# Residue replacements in a minibinder against a bacterial histidine kinase

Target sequence: MIVEFDRDLQDVLPRYLRGRQEDLGYLQLALTRKDFPSIEKISKRVADTAQKIGMTNLADIAKELVEHSMEHRQEECEAQVVKMRDFLTTVRPKFV

Starting binder sequence: MKVEVDGIIIDVSVFKINADEEHWLLGGMAYFIDPEGYMGTVAMPEYIKVKKSEDHSDLEEKISNLLLEAAKELLEEVLKNQ

A model of the two together, with the target as the first chain:
């Protein structure tokens, strides 16, 4: 999946994506602990920042994670984190 | 760690997040941007839990090398399809 970004973002986007990899680590911890407040907080941050940088698909995945965490839906949260990881692995940014 | 392959720089990072008072989680990623502006990334599929009291230098080096090799394979595929 190709997502286009301004070439001036070449230094910003890798740092942004590293931050999301760190968020996956924190989500792994929170899922193990069934810490739904932490899942909600992290997923809200992912949704907001993804929207601002133009990764709409990531924002949508994170918004659903917010909803599942508010409802304490453990299995749905686990599945949504897998979707988030899969997106981050498969996205192909292109700088134009 | 930055490694140049065929004129393209692969940037490899190993990073720690706090798990609890006694443990880190180790993660990592590598990326490159090819001459046409396409970005390729690889990352660890899951974090590795390690004790804060232990030296992780050998493990971090192993992770770095695995990520570098995975990134080289991805780069080869990207260049092959041009």
């Amino acid at each position: 999946m190709i997502v286009e970004f301004d070439r001036d973002l070449q230094d910003v986007l890798p740092r942004y994506l590293r931050g999301r990899q760190e968020d996956l680590g924190y989500l792994q911890l929170a899922l193990t602990r069934k810490d739904f407040p932490s899942i909600e907080k992290i997923s809200k941050r992912v949704a907001d920042t993804a929207q601002k940088i133009g990764m709409t698909n990531l924002a949508d995945i994170a918004k659903e994670l917010v909803e599942h965490s508010m409802e304490h839906r453990q299995e749905e949260c686990e599945a949504q984190v897998v979707k988030m990881r899969d997106f981050l692995t498969t996205v192909r940014p292109k700088f134009v | 760690m930055k490694v140049e392959v065929d004129g393209i720089i692969i940037d490899v990072s190993v990073f720690k997040i706090n798990a609890d008072e006694e443990h880190w989680l180790l993660g990592g990623m590598a990326y490159f941007i090819d001459p046409e502006g396409y970005m390729g990334t690889v990352a660890m599929p899951e974090y590795i839990k390690v004790k804060k009291s232990e030296d992780h230098s050998d493990l971090e080096e192993k992770i770095s090398n695995l990520l570098l090799e995975a990134a080289k394979e991805l780069l080869e595929e990207v260049l092959k399809n041009q």

The target is a bacterial histidine kinase, possibly a single domain of it, and the binder has 82 residues. In the starting model, binder strands 2 and 3 lie across a helical surface running from target Gln10 to Arg33. Binder strand 4 pairs with the target's C-terminal strand at target Pro93 and Phe95, and the loop that follows reaches target Gln21, Gln28 and Arg85.

All structures and binding effects described here are computed, not measured. Each candidate is made from and compared with the working design, the best sequence up to that point. Residues belong to the binder unless identified as the target's.

## Strand 4 and the surrounding contacts

The first candidate changes Glu36 to Gly, at a loop residue that only grazes target Lys94 and Phe95. Predicted binding is weaker, and the starting sequence remains the working design. Gly36 keeps just a marginal contact with target Lys94. Glycine may loosen the loop leading into strand 4, and the replacement also removes a negative charge near the lysine.

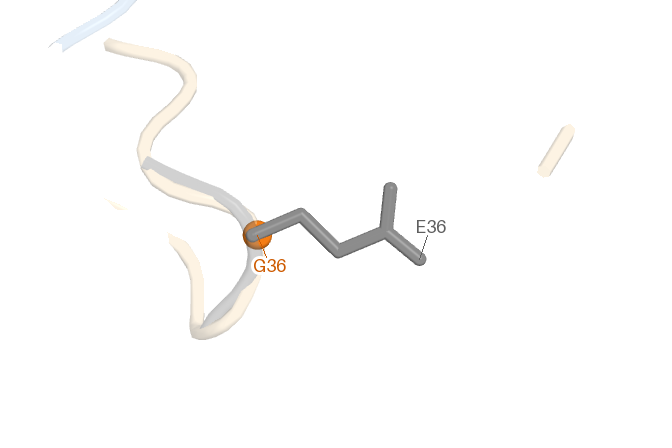
Glu36 to Gly, with the old side chain gray and the new residue orange; target residues, blue in close-ups, are too distant to be drawn here. Each close-up shows one of several predicted models, with close polar atoms joined by dashes; the text goes by what most predictions agree on, which may be fewer bonds.

The next candidate combines Leu25 to Phe, Gly37 to Leu and Leu74 to Phe. Leu25 in strand 3 rests against target Leu29, Gly37 in strand 4 shares a backbone hydrogen bond with target Phe95, and Leu74 in the helix brushes target Arg92. The predicted effect is strongly negative, and none is kept. No reliable bound arrangement emerges. All three residues grow, so crowding is plausible, but it cannot be assigned to one position.

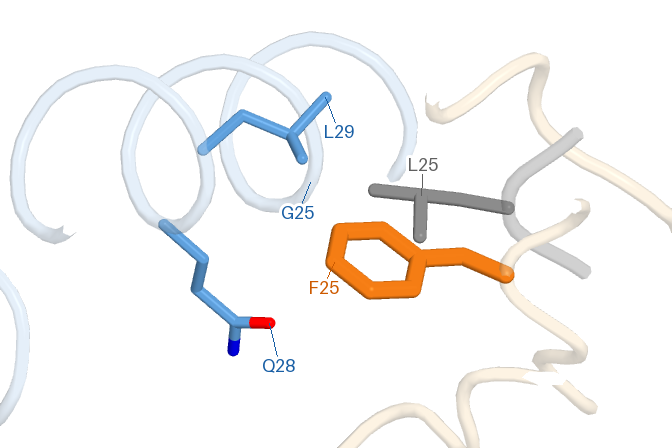
Leu25 to Phe, with target Gly25, Gln28 and Leu29.

Tyr38 to Arg is paired with Tyr47 to His. Tyr38 in strand 4 contacts target Ile2 and Lys94 and hydrogen-bonds to the latter. Tyr47 in the loop lies against target Gln21 and Gly25, bonds to the backbone of target Gln21 and Glu22, and uses its own backbone to bond to target Gln28. The candidate is far inferior by the score and is discarded. Its placement on the target is uncertain. Arginine could be repelled by target Lys94, although the two replacements are not separated here.

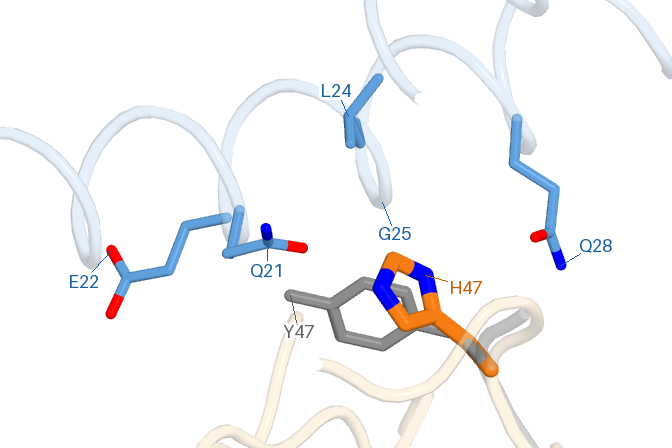
Tyr47 to His, overlaid on the earlier design's pose beside target Gln21, Glu22, Gly25 and Gln28.

Gly37 to Asn adds a side chain where the binder meets target Phe95 through a backbone hydrogen bond alone. Predicted binding is stronger, and this becomes the working design. Asn37 preserves the bond and also packs against the phenylalanine, while a hydrogen bond from Ser13 to target Arg18 disappears. The gain probably comes from covering more surface without disturbing the strand pairing.

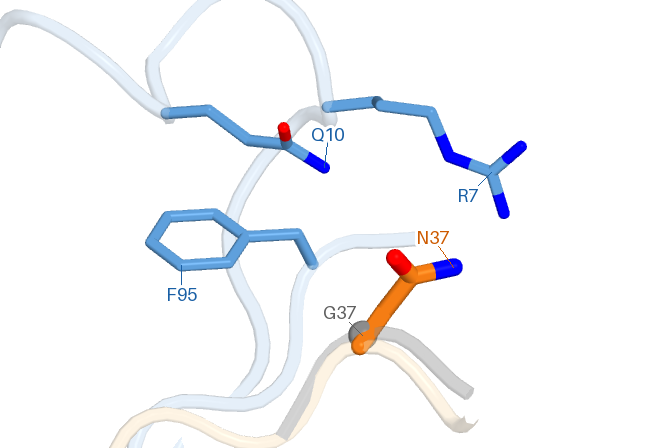
Gly37 to Asn, with target Arg7, Gln10 and Phe95.

Farther along strand 4, Ala43 to Leu enlarges a residue that lightly touches target Gln21 and Thr89. The replacement is predicted to be highly damaging, so alanine stays. Leu43 packs against target Gln21, Leu88 and Thr89, and Met44 and Tyr47 gain hydrogen bonds. However, Met39 leaves target Phe95, and the bonds from Tyr38 to target Lys94 and from Tyr47 to target Gln28 are lost. Leucine may act as a wedge, making local contacts while shifting the rest of the interface.

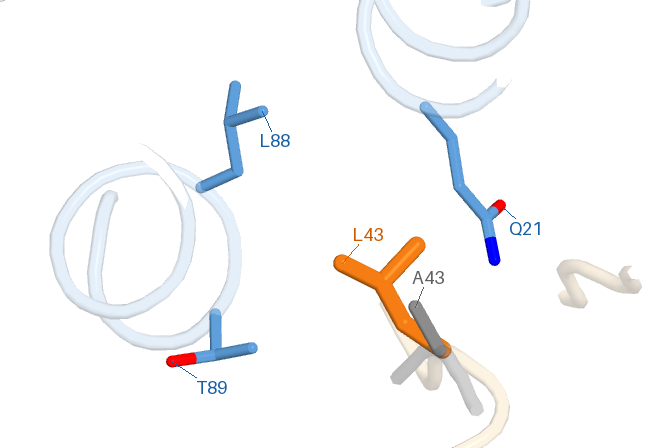
Ala43 to Leu, with target Gln21, Leu88 and Thr89.

## The helical surface and the loop after strand 4

Leu25 to Phe returns, now with Glu46 to Asp. Leu25 contacts target Leu29, whereas loop residue Glu46 scarcely reaches target Gln28. Predicted binding is much weaker, and both are dropped. Phe25 still meets target Leu29, but Asp46 has no persistent partner. Among other shifts, Met29 trades target Gln21 for target Leu17, and Tyr47 bonds to target Gly25 in place of target Gln28. Both candidates containing Phe25 fare poorly, which suggests an ill-fitting ring, though neither isolates it.

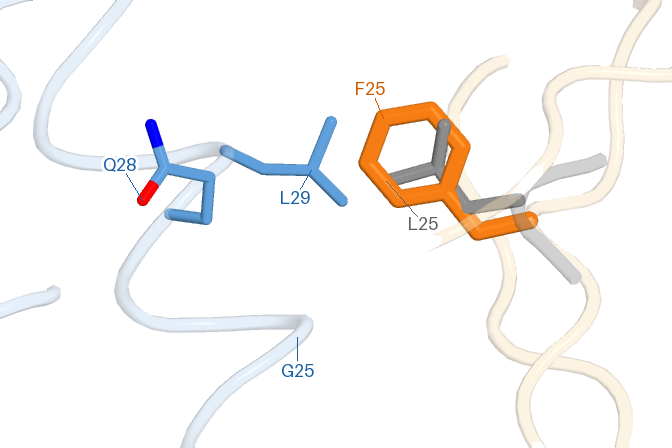
Leu25 to Phe, beside target Gly25, Gln28 and Leu29.

Met29 to Tyr alters a strand 3 residue lying against target Arg18 and Gln21. The predicted effect is negative, and methionine is retained. Tyr29 keeps both partners and adds target Leu17, but Phe15 loses target Arg18, and Tyr38 and Tyr47 each lose a hydrogen bond. A flexible methionine probably conforms to this surface more readily than a rigid ring.

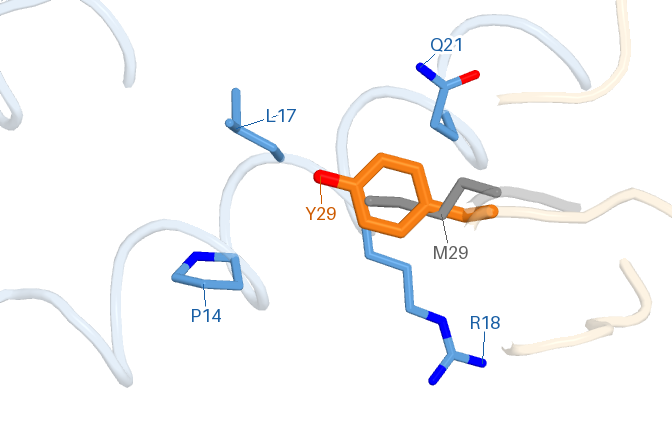
Met29 to Tyr, with target Pro14, Leu17, Arg18 and Gln21.

Another candidate joins Tyr47 to His with His56 to Asn. In the working design, Tyr47 covers target Gly25 and hydrogen-bonds to target Gln21 and Gln28, while loop residue His56 makes no lasting target contact. The pair is predicted to be advantageous, and both join Asn37 in the working design.

His47 preserves the tyrosine's contacts and adds target Leu24. Leu25 gains target Gly25, Met29 gains target Leu17, and Ser13 recovers its bond to target Arg18, although Tyr38 loses its bond to target Lys94. The smaller polar ring may let the sheet settle against the helix, but a contribution from Asn56 cannot be excluded. The result also casts suspicion on Arg38 in the earlier pairing with His47.

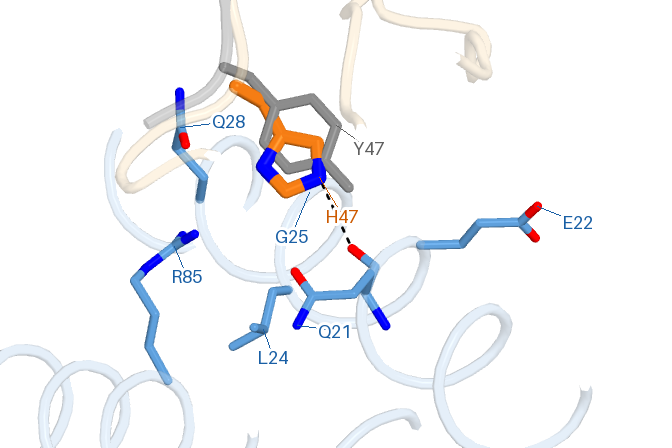
Tyr47 to His, with target Gln21, Leu24, Gly25, Gln28 and Arg85.

## The paired strands and the adjoining loop

Thr41 to Ser removes a methyl group from a strand 4 residue in glancing contact with target Leu17, Leu88 and Thr89. This candidate is inferior by the score and is not adopted. New backbone hydrogen bonds join Ser41 to target Val91 and Ala43 to target Thr89. Against these and other gains, Met29 loses target Gln21, Met39 loses target Leu17, and Pro45 loses its bond to target Arg85. Longer strand pairing may come at the expense of the fit against the helices.

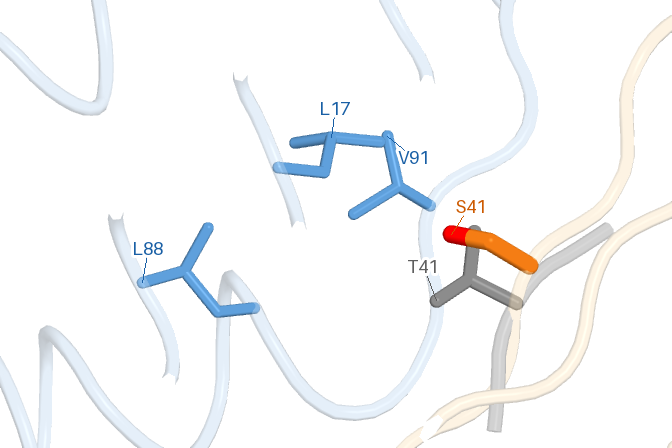
Thr41 to Ser, with target Leu17, Leu88 and Val91.

Tyr38 to Val and Ala43 to Val are made together. Tyr38 packs against target Ile2 and Lys94, and Ala43 against target Gln21. The predicted effect is large and negative, leaving the working design unchanged. Val38 retains only target Lys94, while Val43 adds target Thr89. Ile17, Met29 and Pro45 each lose a contact. Either the missing ring at position 38 or the added bulk at 43 could be responsible, the latter in keeping with the leucine result.

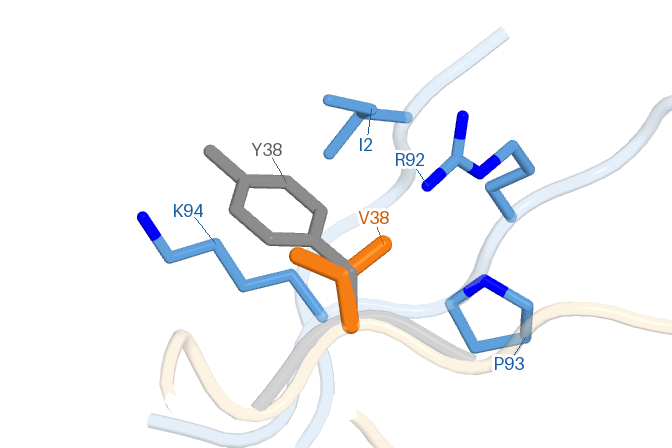
Tyr38 to Val, with target Ile2, Arg92, Pro93 and Lys94.

The following candidate carries Tyr38 to Met, Met39 to Glu and Pro45 to Lys. Tyr38 contacts target Ile2 and Lys94. Met39 sits among target Pro14, Leu17, Pro93 and Phe95 and pairs with the backbone of target Pro93, while the Pro45 backbone bonds to target Arg85. Predicted binding is far weaker, and the set is rejected.

The strand pairing slips by one residue, so that Met38 bonds to target Phe95 and Gly40 to target Pro93. Glu39 forms a salt bridge with target Arg92, and Lys45 has no stable contact. A likely cause is the cost of placing a carboxylate in the hydrophobic patch that methionine filled, though the other replacements may contribute.

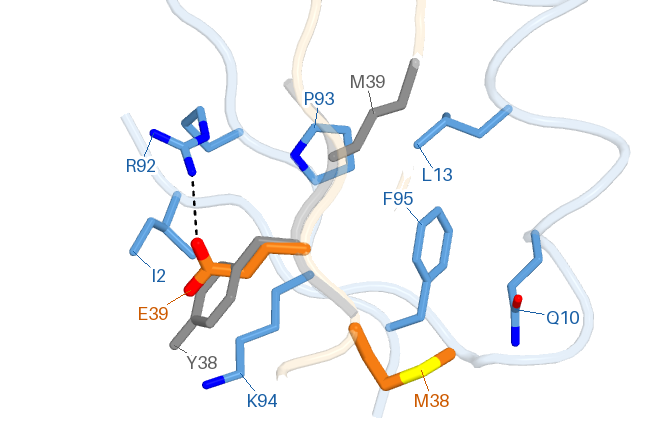
Met39 to Glu and Tyr38 to Met, with target Ile2, Gln10, Leu13 and Arg92 through Phe95.

Ser13 to Lys, Pro45 to Tyr and His47 to Phe affect three hydrogen-bonding positions. Ser13 in strand 2 bonds to target Arg18, Pro45 to target Arg85, and His47 to target Gln21 and Gln28. The combination is predicted to be severely damaging and is set aside. The model yields no dependable complex, so any explanation rests on chemistry: lysine brings positive charge toward an arginine, tyrosine lacks proline's backbone constraint, and the phenylalanine ring lacks histidine's hydrogen-bonding nitrogens.

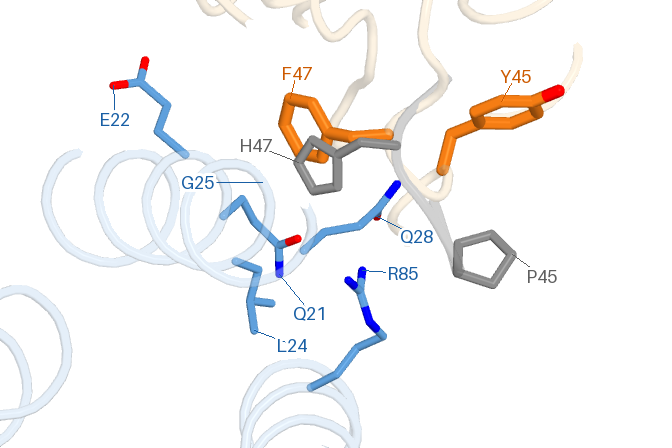
His47 to Phe and Pro45 to Tyr, overlaid on the earlier design's pose near target Gln21, Gly25, Gln28 and Arg85.

Met39 to Ile accompanies His47 to Asn. Met39 fills the patch around target Leu17 and Phe95, and His47 lies over target Leu24 and Gly25. By the score this pair is greatly inferior, and neither is carried forward. The binder cannot be placed with confidence. Branched isoleucine may lack methionine's reach, and asparagine offers less packing surface than histidine, but their separate effects are unknown.

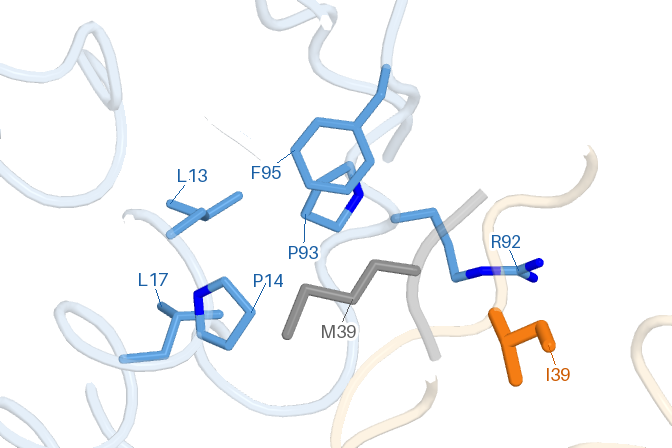
Met39 to Ile, overlaid on the earlier design's pose among target Pro14, Leu17, Pro93 and Phe95.

## Strand 2 and the wider sheet

Ser13 to Thr adds a methyl group to a residue that touches and hydrogen-bonds to target Arg18. The replacement is predicted to be tolerated, with essentially no change, and the working design keeps serine. Thr13 makes the same contacts, presumably because the hydroxyl is preserved.

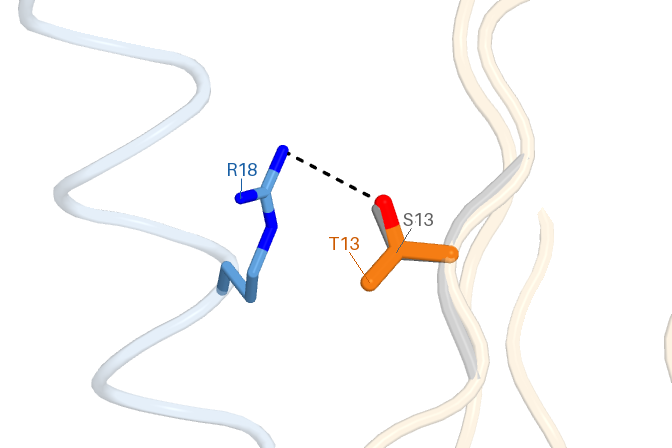
Ser13 to Thr, with target Arg18.

Phe15 to Tyr, Met29 to Ala and Pro45 to Leu come next. Phe15 in strand 2 covers target Arg18, Gln21 and Glu22, Met29 contacts target Leu17, Arg18 and Gln21, and Pro45 bonds to target Arg85. Predicted binding is much weaker, so all three are discarded. No trustworthy binding geometry is available to explain this. A gap left by alanine and a looser loop without proline are both possible.

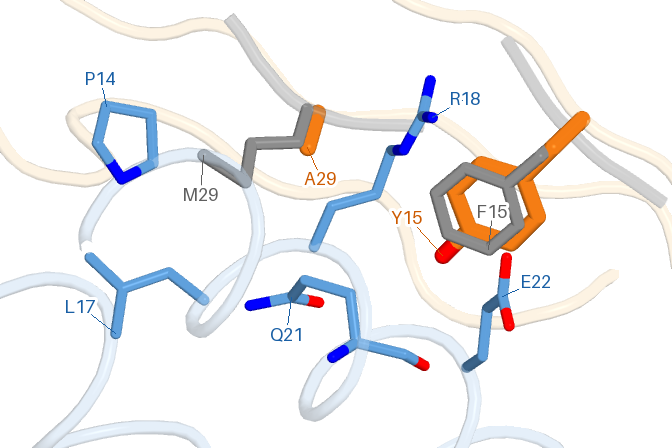
Phe15 to Tyr and Met29 to Ala, overlaid on the earlier design's pose with target Leu17, Arg18, Gln21 and Glu22.

Ser13 to Tyr, Asn18 to Trp and Pro45 to Trp introduce three aromatic residues. Ser13 and Pro45 bond to target Arg18 and Arg85, respectively, and Asn18 in strand 2 skims target Tyr26 and Leu29. The predicted effect is sharply negative, and the working design stands. The position of the binder is unresolved. The large rings may obstruct close approach, but no single one can be blamed.

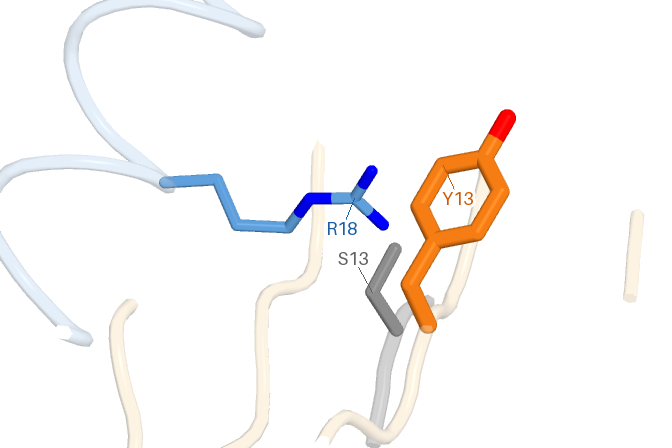
Ser13 to Tyr, overlaid on the earlier design's pose beside target Arg18.

Leu25 to Ile is combined with Tyr38 to Glu. Leu25 rests on target Gly25 and Leu29, and Tyr38 on target Ile2 and Lys94. Together they are predicted to be very damaging and are not retained. Ile25 no longer holds a target contact, and Glu38 only grazes target Arg92, Pro93 and Lys94. Ala19 separates from target Leu29, and Pro45 and His47 lose their bonds to target Arg85 and Gln28. A complementary charge apparently does not make up for the packing lost at the two sites.

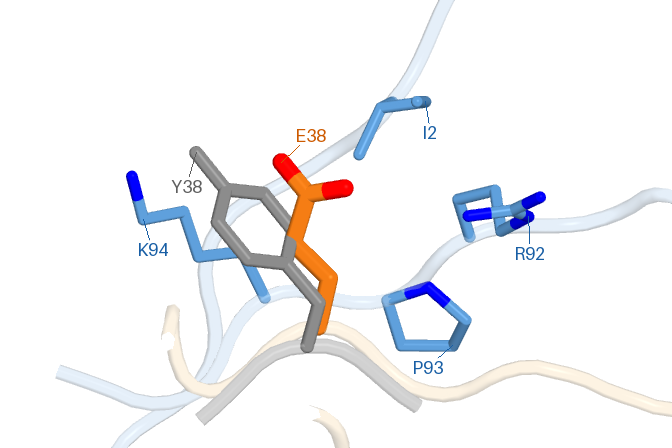
Tyr38 to Glu, with target Ile2, Arg92, Pro93 and Lys94.

A further candidate combines Ser13 to Thr, Phe15 to His and Gly40 to Tyr. Ser13 bonds to target Arg18, Phe15 covers target Arg18, Gln21 and Glu22, and Gly40 in strand 4 has no consistent target contact. The candidate is superior by the score and becomes the working design.

Thr13 touches target Arg18 without the hydrogen bond, and His15 keeps target Gln21 and Glu22. Tyr40 and Tyr38 now both pack against target Arg92, and Thr41 against target Thr89. Aromatic rings suit arginine's long, flat-ended side chain, and Thr13 alone was neutral, so Tyr40 is a plausible source of the gain. Its effect is not separated from that of His15, however.

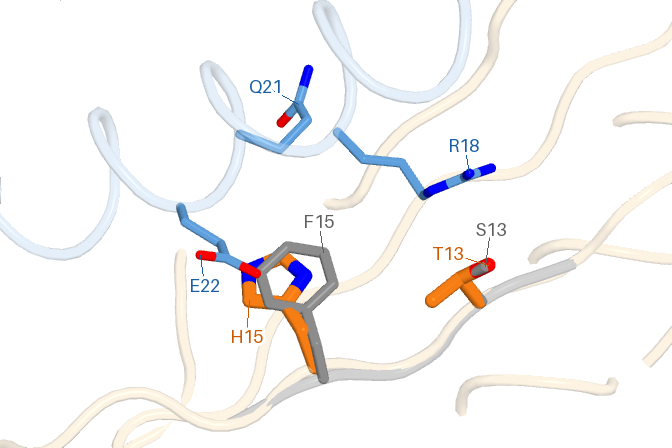
Phe15 to His and Ser13 to Thr, with target Arg18, Gln21 and Glu22.

## The interface as a whole

The best design overall carries Ser13 to Thr, Phe15 to His, Gly37 to Asn, Gly40 to Tyr, Tyr47 to His and His56 to Asn. Its predicted binding is far stronger than that of the starting design, and its interface is modelled with confidence.

Final binder sequence: MKVEVDGIIIDVTVHKINADEEHWLLGGMAYFIDPENYMYTVAMPEHIKVKKSEDNSDLEEKISNLLLEAAKELLEEVLKNQ

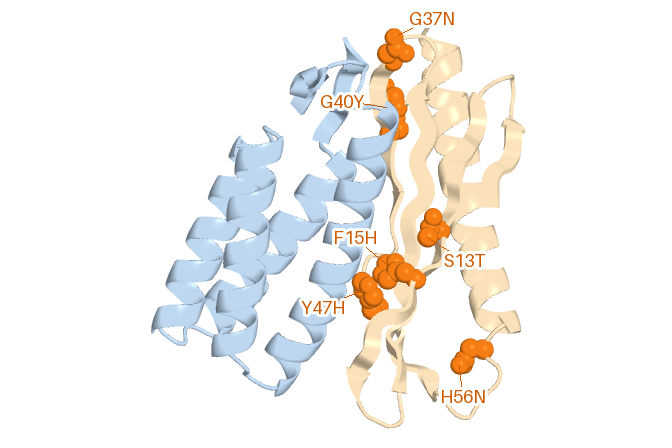
The final complex, with the target pale blue, the binder pale orange and side chains that differ from the start as orange spheres.

The predictions favor a binder that pairs with the target's C-terminal strand through positions 37 and 39 while staying close to the helices. Along strand 4, they favor asparagine at 37 against target Phe95, the only gain traced to a single replacement, and a flexible hydrophobic methionine at 39. Tyrosines at 38 and 40 cover target Arg92. Over the helical surface, the preferred design has methionine at 29, leucine at 25, a small hydroxyl residue at 13 and compact polar rings at 15 and 47. Threonine at 41, alanine at 43 and proline at 45 complete the fit. The preferences at 15, 25, 38, 39, 40, 45 and 47 rest on combined replacements and are less certain.

The predictions argue against glycine at 36, tyrosine at 29, serine at 41 and added bulk at 43. More tentatively, they disfavor charge at 38 or 39 and removal of Pro45. They favor new contacts that leave the surrounding packing largely intact, since an extra hydrogen bond or salt bridge does not by itself bring stronger predicted binding.